# Mutations in an antibody Fv against ammodytoxin C

The target was ammodytoxin C, a basic phospholipase A2 from Vipera ammodytes ammodytes.

Target sequence: SLLEFGMMILGETGKNPLTSYSFYGCYCGVGGKGTPKDATDRCCFVHDCCYGNLPDCSPKTDRYKYHRENGAIVCGKGTSCENRICECDRAAAICFRKNLKTYNYIYRNYPDILCKEESEKC

Starting Fv, numbered sequentially along each chain: VH: QVQLVQSGAEVKKPGASVKVSCKASGYTFINYIMNWMRQAPGQGLEWMGWIMPPYGVPKYADKFQGRVTFTLDTSISTAYMELSRLRSDDTAVYYCARSDNKRSPFDYWGQGTLVTVSS VL: DVVMTQSPLSLPVTLGQPASISCRSSQSLVYWFGMILLHWYLQKPGQSPQLLIYKASNRFSGVPDRFSGSGSGTDFTLKISRVEAEDVGVYYCMQSYKYPFTFGQGTKLEIK

Predicted complex (target, then binder):
Amino acid sequence: SLLEFGMMILGETGKNPLTSYSFYGCYCGVGGKGTPKDATDRCCFVHDCCYGNLPDCSPKTDRYKYHRENGAIVCGKGTSCENRICECDRAAAICFRKNLKTYNYIYRNYPDILCKEESEKC
Amino acid sequence: QVQLVQSGAEVKKPGASVKVSCKASGYTFINYIMNWMRQAPGQGLEWMGWIMPPYGVPKYADKFQGRVTFTLDTSISTAYMELSRLRSDDTAVYYCARSDNKRSPFDYWGQGTLVTVSS
Amino acid sequence: DVVMTQSPLSLPVTLGQPASISCRSSQSLVYWFGMILLHWYLQKPGQSPQLLIYKASNRFSGVPDRFSGSGSGTDFTLKISRVEAEDVGVYYCMQSYKYPFTFGQGTKLEIK
């Protein structure tokens, strides 16, 4: 669920997920269209695509189990949906961590009206 | 320390316009959203909208759409609110206040600017 | 628009006693990650509003621990454990869930 995803983001990046990633660029948060603004926004684009591969799952509300081994995220066992949701969230959290060097504070409140370009295909 | 300093009180006639300034200091201006509120005498608070400094993109409450304009001068860390076609019921104290994101509260407020609209 | 309803509108309190202010929203204010987009402000006489509590229960920097917020969904409460003279003013709740952002009518706290 978004609760587990938020905890993963906090653990990987040290950043508050609501304030740092909920409104970032064109793809982080609710909705998505246009060209991703940067590598961090592209993490969200790929994450949106990952959820798009799970049309019969409920990624926002279905809770899954995970733990950390030497800092690394390890998805636990659950339903097929829960396992696949966890892997989508894990990949995005890792992606955010890898791209912290280029995280751009001015994109964290990016206005939707400026996401004008044709959406990229997954 | 975060500080928002607004321009002084104004007296206007109906039909005129008023422009209120809000000068920010003590933080990186382009990293925060500037909001505008008003409070009629003896009344509660009313949100008028916001503007985002890096982009100059405003969001207006529908009630004020077409009469209010938010602008910025980022070189002097200043936000402006201009209200046109003033009516007597626009008499109020106008506040600027900053917020962190599109859904966060207003953590620091300007001192307020009284605008009086009378014949 | 989301309607925010406060009660009571007037709250006379004896110095040193607790106070409680209720705020109800016309819809749920629960956002992503379980965040509650309900905030409390105090406007002291002759002053600008100041942030007290954000996201229902978090005290803003410099706010004394006698102030606490609680609630979920549509019903929210601000509590002052022991009212002091400096707590006099009008208390407003505000939602930031949906545009336009809307405030409650205010609760005027006075020492009796």

All structures and effects on binding described here were predicted by computation, not measured.

## Round 1: heavy-chain I33V/D100E

Heavy-chain I33V/D100E ranked worse than the starting design, which remained the reference. I33 had grazed target N109, while D100 had formed a salt bridge with target R108 and backbone hydrogen bonds to R108 and N109. The mutant could not be placed reliably, so its contacts offered no explanation.

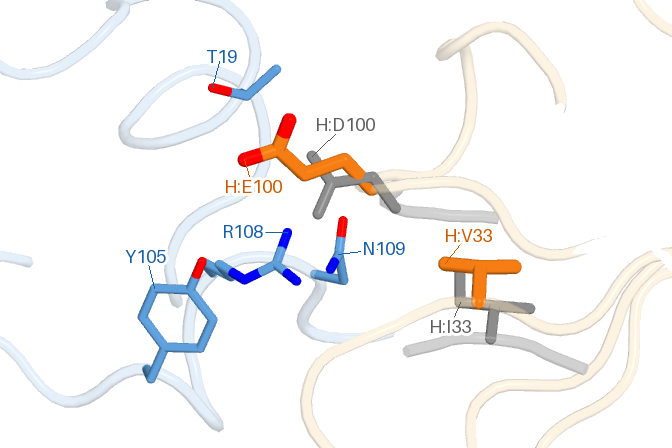
Heavy-chain I33V/D100E near target Y105, R108 and N109, with old side chains gray, new ones orange and target residues blue. In every panel, a dashed line is a polar contact in that particular model; the text counts only contacts that most of the models share.

## Round 2: heavy-chain S99G and light-chain W32Q

Heavy-chain S99G with light-chain W32Q ranked better and became the reference. Q32 kept the tryptophan's contacts with target L2 and G29 and added a hydrogen bond to the G29 backbone. That bond may have helped, although G99, which like the serine lacked stable target contact, could have contributed through loop flexibility.

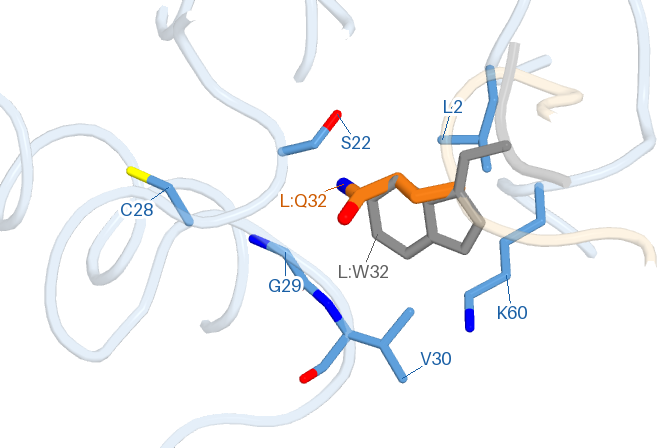
Light-chain W32Q beside target L2, G29 and V30.

## Round 3: heavy-chain I33Y/P54L/V57L and light-chain K55V

Combining heavy-chain I33Y/P54L/V57L with light-chain K55V gave a worse ranking, and the set was dropped. Y33 replaced packing against target N109 with a hydrogen bond to its backbone, and L57 reached beyond target P111 to I113 and L114. However, L54 loosened the contact with target I106, and V55 lost a marginal one with target L18. Heavy-chain N31 also let go of target Y105 and R108. Such losses may have outweighed the gains, which included a salt bridge from heavy-chain R103 to target D112.

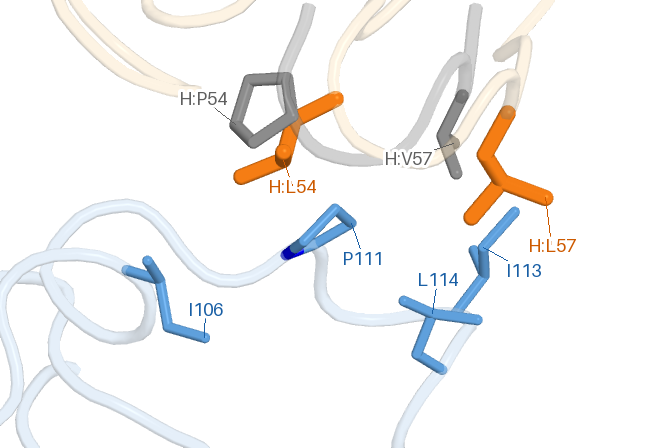
Heavy-chain P54L/V57L with target I106, P111, I113 and L114.

## Round 4: heavy-chain N31D/I33V/D100L/P105Y

Heavy-chain N31D/I33V/D100L/P105Y ranked better, and all four mutations were carried forward. L100 gave up the aspartate's polar bonds, but D31 took over the salt bridge to target R108 in place of the asparagine's contacts. V33 and L100 only brushed target N109, and heavy-chain Y105 made no lasting contact.

Elsewhere, heavy-chain R103 paired with target D112, heavy-chain V57 reached target I113, and light-chain Y31 met target G29. The benefit may have come from this broader rearrangement and could not be assigned to one mutation.

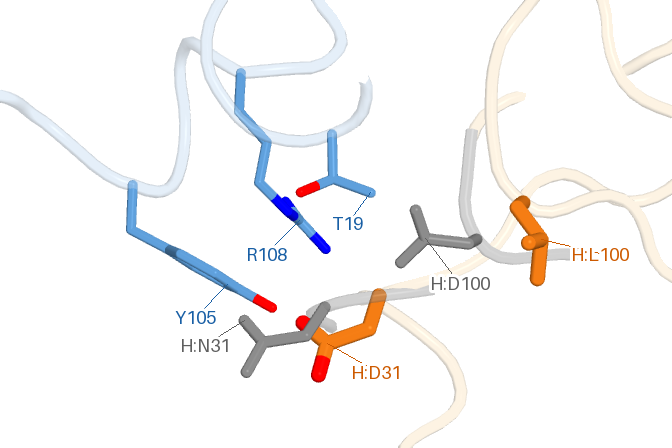
Heavy-chain N31D/D100L near target T19, Y105 and R108.

## Round 5: light-chain Q32Y

Light-chain Q32Y left the ranking about the same and was not kept. In this reference, Q32 simply packed against target G29, without its earlier hydrogen bond. Tyrosine also reached target L2, but the extra hydrophobic contact brought no evident advantage.

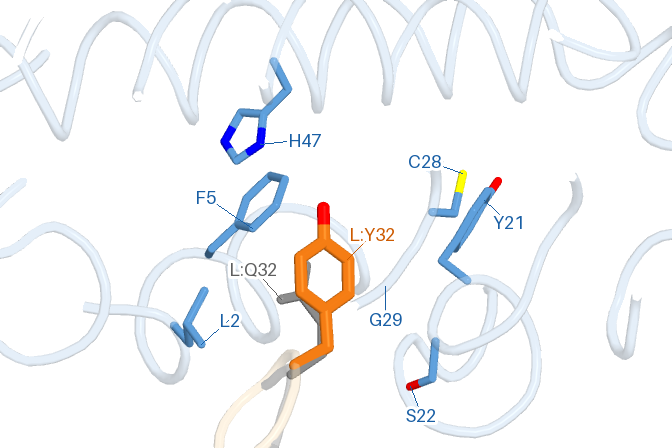
Light-chain Q32Y among target L2, S22 and G29.

## Round 6: heavy-chain W50V

With heavy-chain W50V, the design ranked worse, so the tryptophan stayed. Valine lost a faint contact with target P111, and the contacts of heavy-chain V57 with target I113 and light-chain Y31 with target G29 also disappeared. The large ring probably supported the residues that met the target.

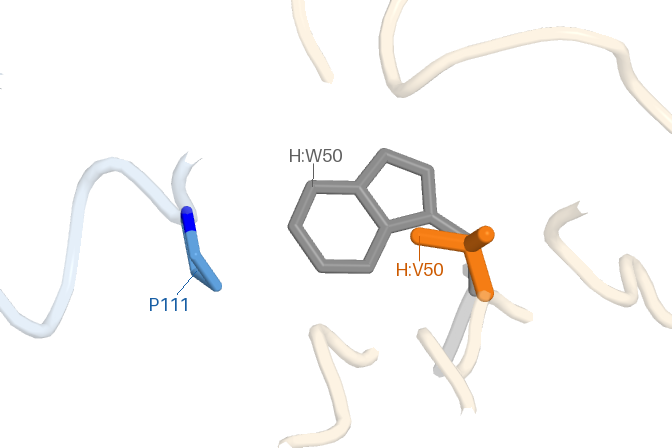
Heavy-chain W50V next to target P111.

## Round 7: heavy-chain L100Q and light-chain F33A

Heavy-chain L100Q with light-chain F33A ranked far worse and was discarded. L100 had only skimmed target N109, whereas F33 had occupied a largely hydrophobic pocket formed by target F5, G6, I9, P17, L18, Y21 and S22. Alanine is too small to fill that space, making it the likelier cause, but the mutations were not separated and the mutant had no dependable modelled pose.

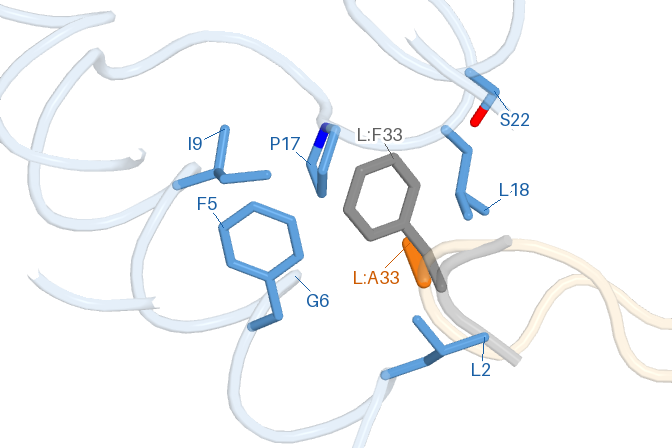
Light-chain F33A with target F5, G6, I9, P17 and L18.

## Round 8: heavy-chain P58A and light-chain V30L

A better ranking followed heavy-chain P58A with light-chain V30L, and both entered the reference. Position 58 made no stable target contact before or after, and the longer L30 just reached target T61. This small difference did not explain the gain.

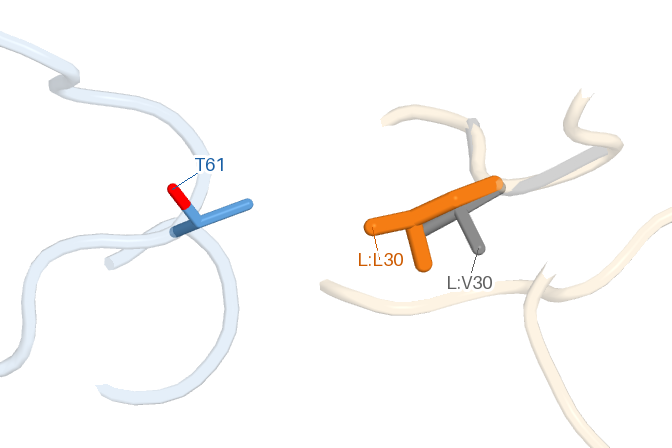
Light-chain V30L near target T61.

## Round 9: heavy-chain P54K

Heavy-chain P54K ranked better and was retained. Neither residue held a persistent contact with the target. A change in loop flexibility or longer-range electrostatics was possible, but the contacts gave no reason.

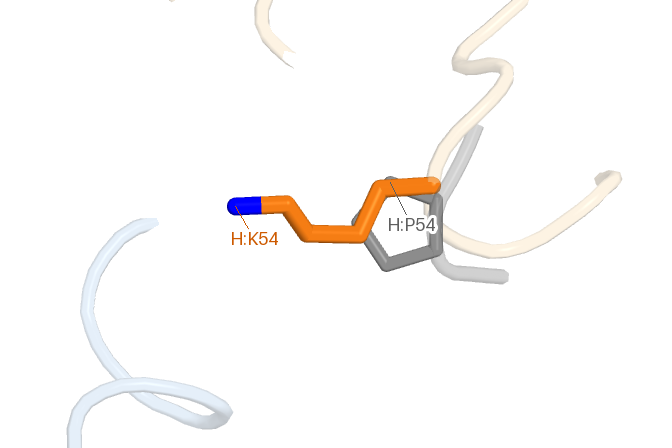
Heavy-chain P54K, with no target residue close enough to draw.

## Round 10: light-chain F33W

Light-chain F33W ranked far worse, leaving the reference unchanged. Tryptophan kept most of the pocket contacts and added target C28 and F96, but lost L18. Other light-chain residues gained contacts, while heavy-chain V57 lost target L114. The bulkier ring may have shifted the Fv into a poorer fit despite touching more residues.

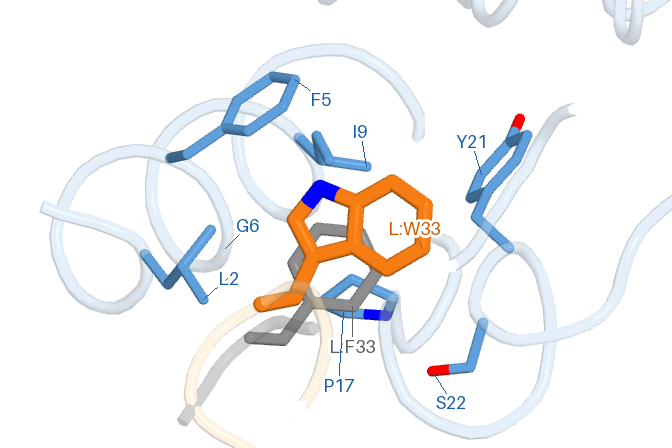
Light-chain F33W among target F5, I9, P17 and Y21.

## Round 11: heavy-chain M52L and light-chain Q32V

Pairing heavy-chain M52L with light-chain Q32V produced a far worse ranking, and neither was kept. L52 retained target P111 but lost N109, while V32 touched target S22 as well as G29. The heavy-chain R103 salt bridge to target D112 vanished, as did packing of light-chain Y31 on target G29 and light-chain M35 on target F23. Either branched replacement could have disturbed the fit.

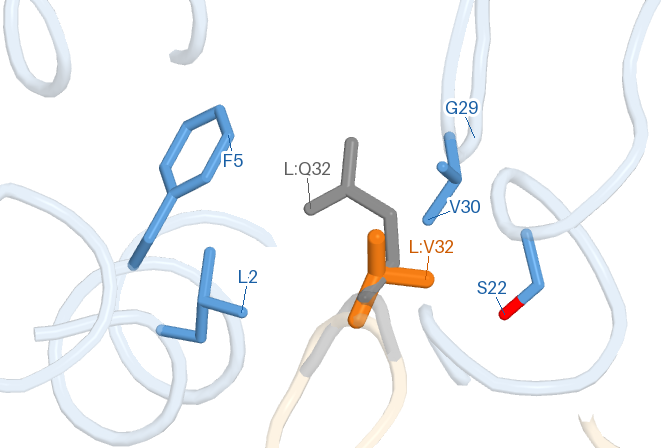
Light-chain Q32V beside target S22, G29 and V30.

## Round 12: heavy-chain L100K

Heavy-chain L100K ranked about level with the reference, which stood. Lysine, like leucine, scarcely reached target N109, suggesting that this peripheral position tolerated either a hydrophobic or a positive side chain.

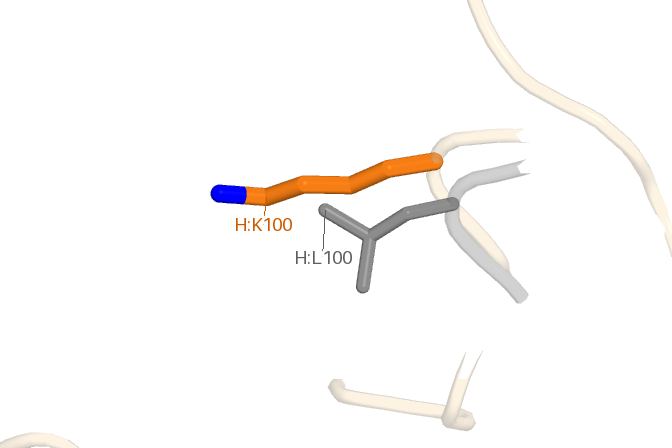
Heavy-chain L100K, with no target residue within drawing distance.

## Round 13: heavy-chain L100K/F106L

The ranking was essentially unchanged by heavy-chain L100K/F106L, and the pair was not adopted. K100 again grazed target N109, and neither residue at heavy-chain position 106 engaged the target steadily. Light-chain L30 gained a backbone hydrogen bond to target K60 while heavy-chain V57 lost target L114, changes that may have cancelled.

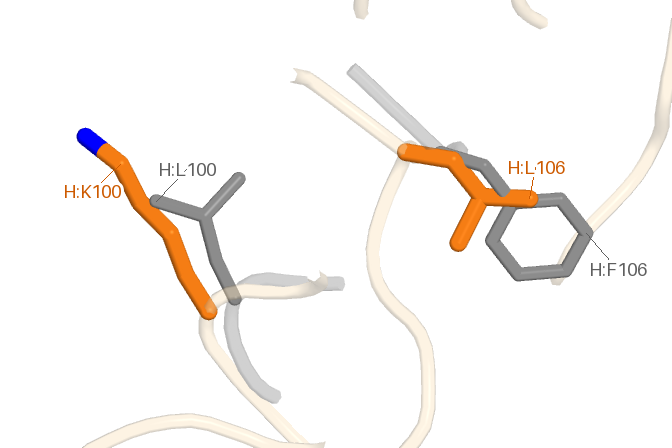
Heavy-chain L100K/F106L, with no target residue near enough to show.

## Round 14: heavy-chain R103M and light-chain F33Y

Heavy-chain R103M with light-chain F33Y probably ranked worse and was set aside. M103 still lay against target F23 but, being uncharged, lost the salt bridge to target D112. Y33 kept every pocket contact except target S22, whose backbone now bonded to light-chain Y31. Heavy-chain K102 lost its backbone hydrogen bond to target N109. Any penalty could have reflected the missing charge or a hydroxyl in hydrophobic surroundings.

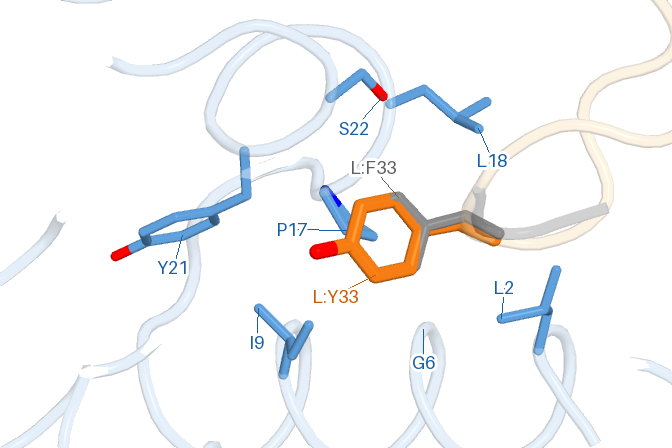
Light-chain F33Y with target I9, L18, Y21 and S22.

## Final design and target preferences

The best design was the reference established in round 9, which ranked far better than the start and had a confidently predicted interface. It carried heavy-chain N31D/I33V/P54K/P58A/S99G/D100L/P105Y and light-chain V30L/W32Q.

Final Fv: VH: QVQLVQSGAEVKKPGASVKVSCKASGYTFIDYVMNWMRQAPGQGLEWMGWIMPKYGVAKYADKFQGRVTFTLDTSISTAYMELSRLRSDDTAVYYCARGLNKRSYFDYWGQGTLVTVSS VL: DVVMTQSPLSLPVTLGQPASISCRSSQSLLYQFGMILLHWYLQKPGQSPQLLIYKASNRFSGVPDRFSGSGSGTDFTLKISRVEAEDVGVYYCMQSYKYPFTFGQGTKLEIK

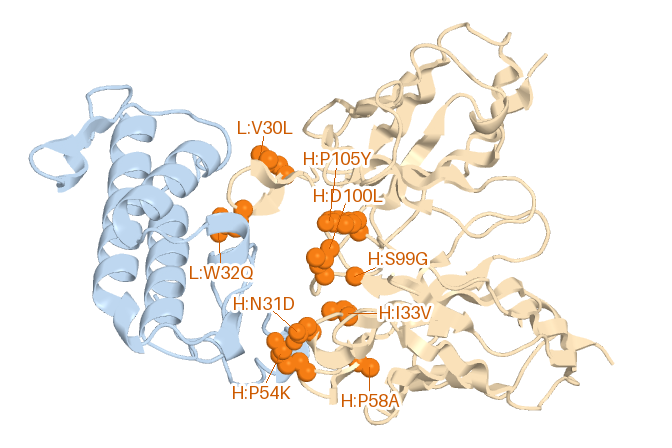
The final complex, with the target pale blue, the binder pale orange and side chains differing from the start as orange spheres.

The predictions favored phenylalanine at light-chain 33, in the hydrophobic pocket around target F5, I9 and L18. Nearby, aromatic light-chain Y31 covered target F23, G29 and V30, light-chain M35 lay against target L18 and F23, and light-chain Y97 hydrogen-bonded to target K60. Glutamine or tyrosine suited light-chain 32.

On the heavy chain, they favored hydrophobic M52, Y55 and V57 around target P111, with Y55 also bonding to the target I106 backbone. Long, positive side chains at heavy-chain 102 and 103 both packed against target F23 and paired with D112. Lysine was preferred to proline at heavy-chain 54, despite lacking stable contact.

The predictions argued against enlarging light-chain F33 to tryptophan or shrinking heavy-chain W50 to valine. With less certainty, because each came with another mutation, they also disfavored light-chain F33A and Q32V and heavy-chain M52L, and possibly removal of the heavy-chain R103 charge.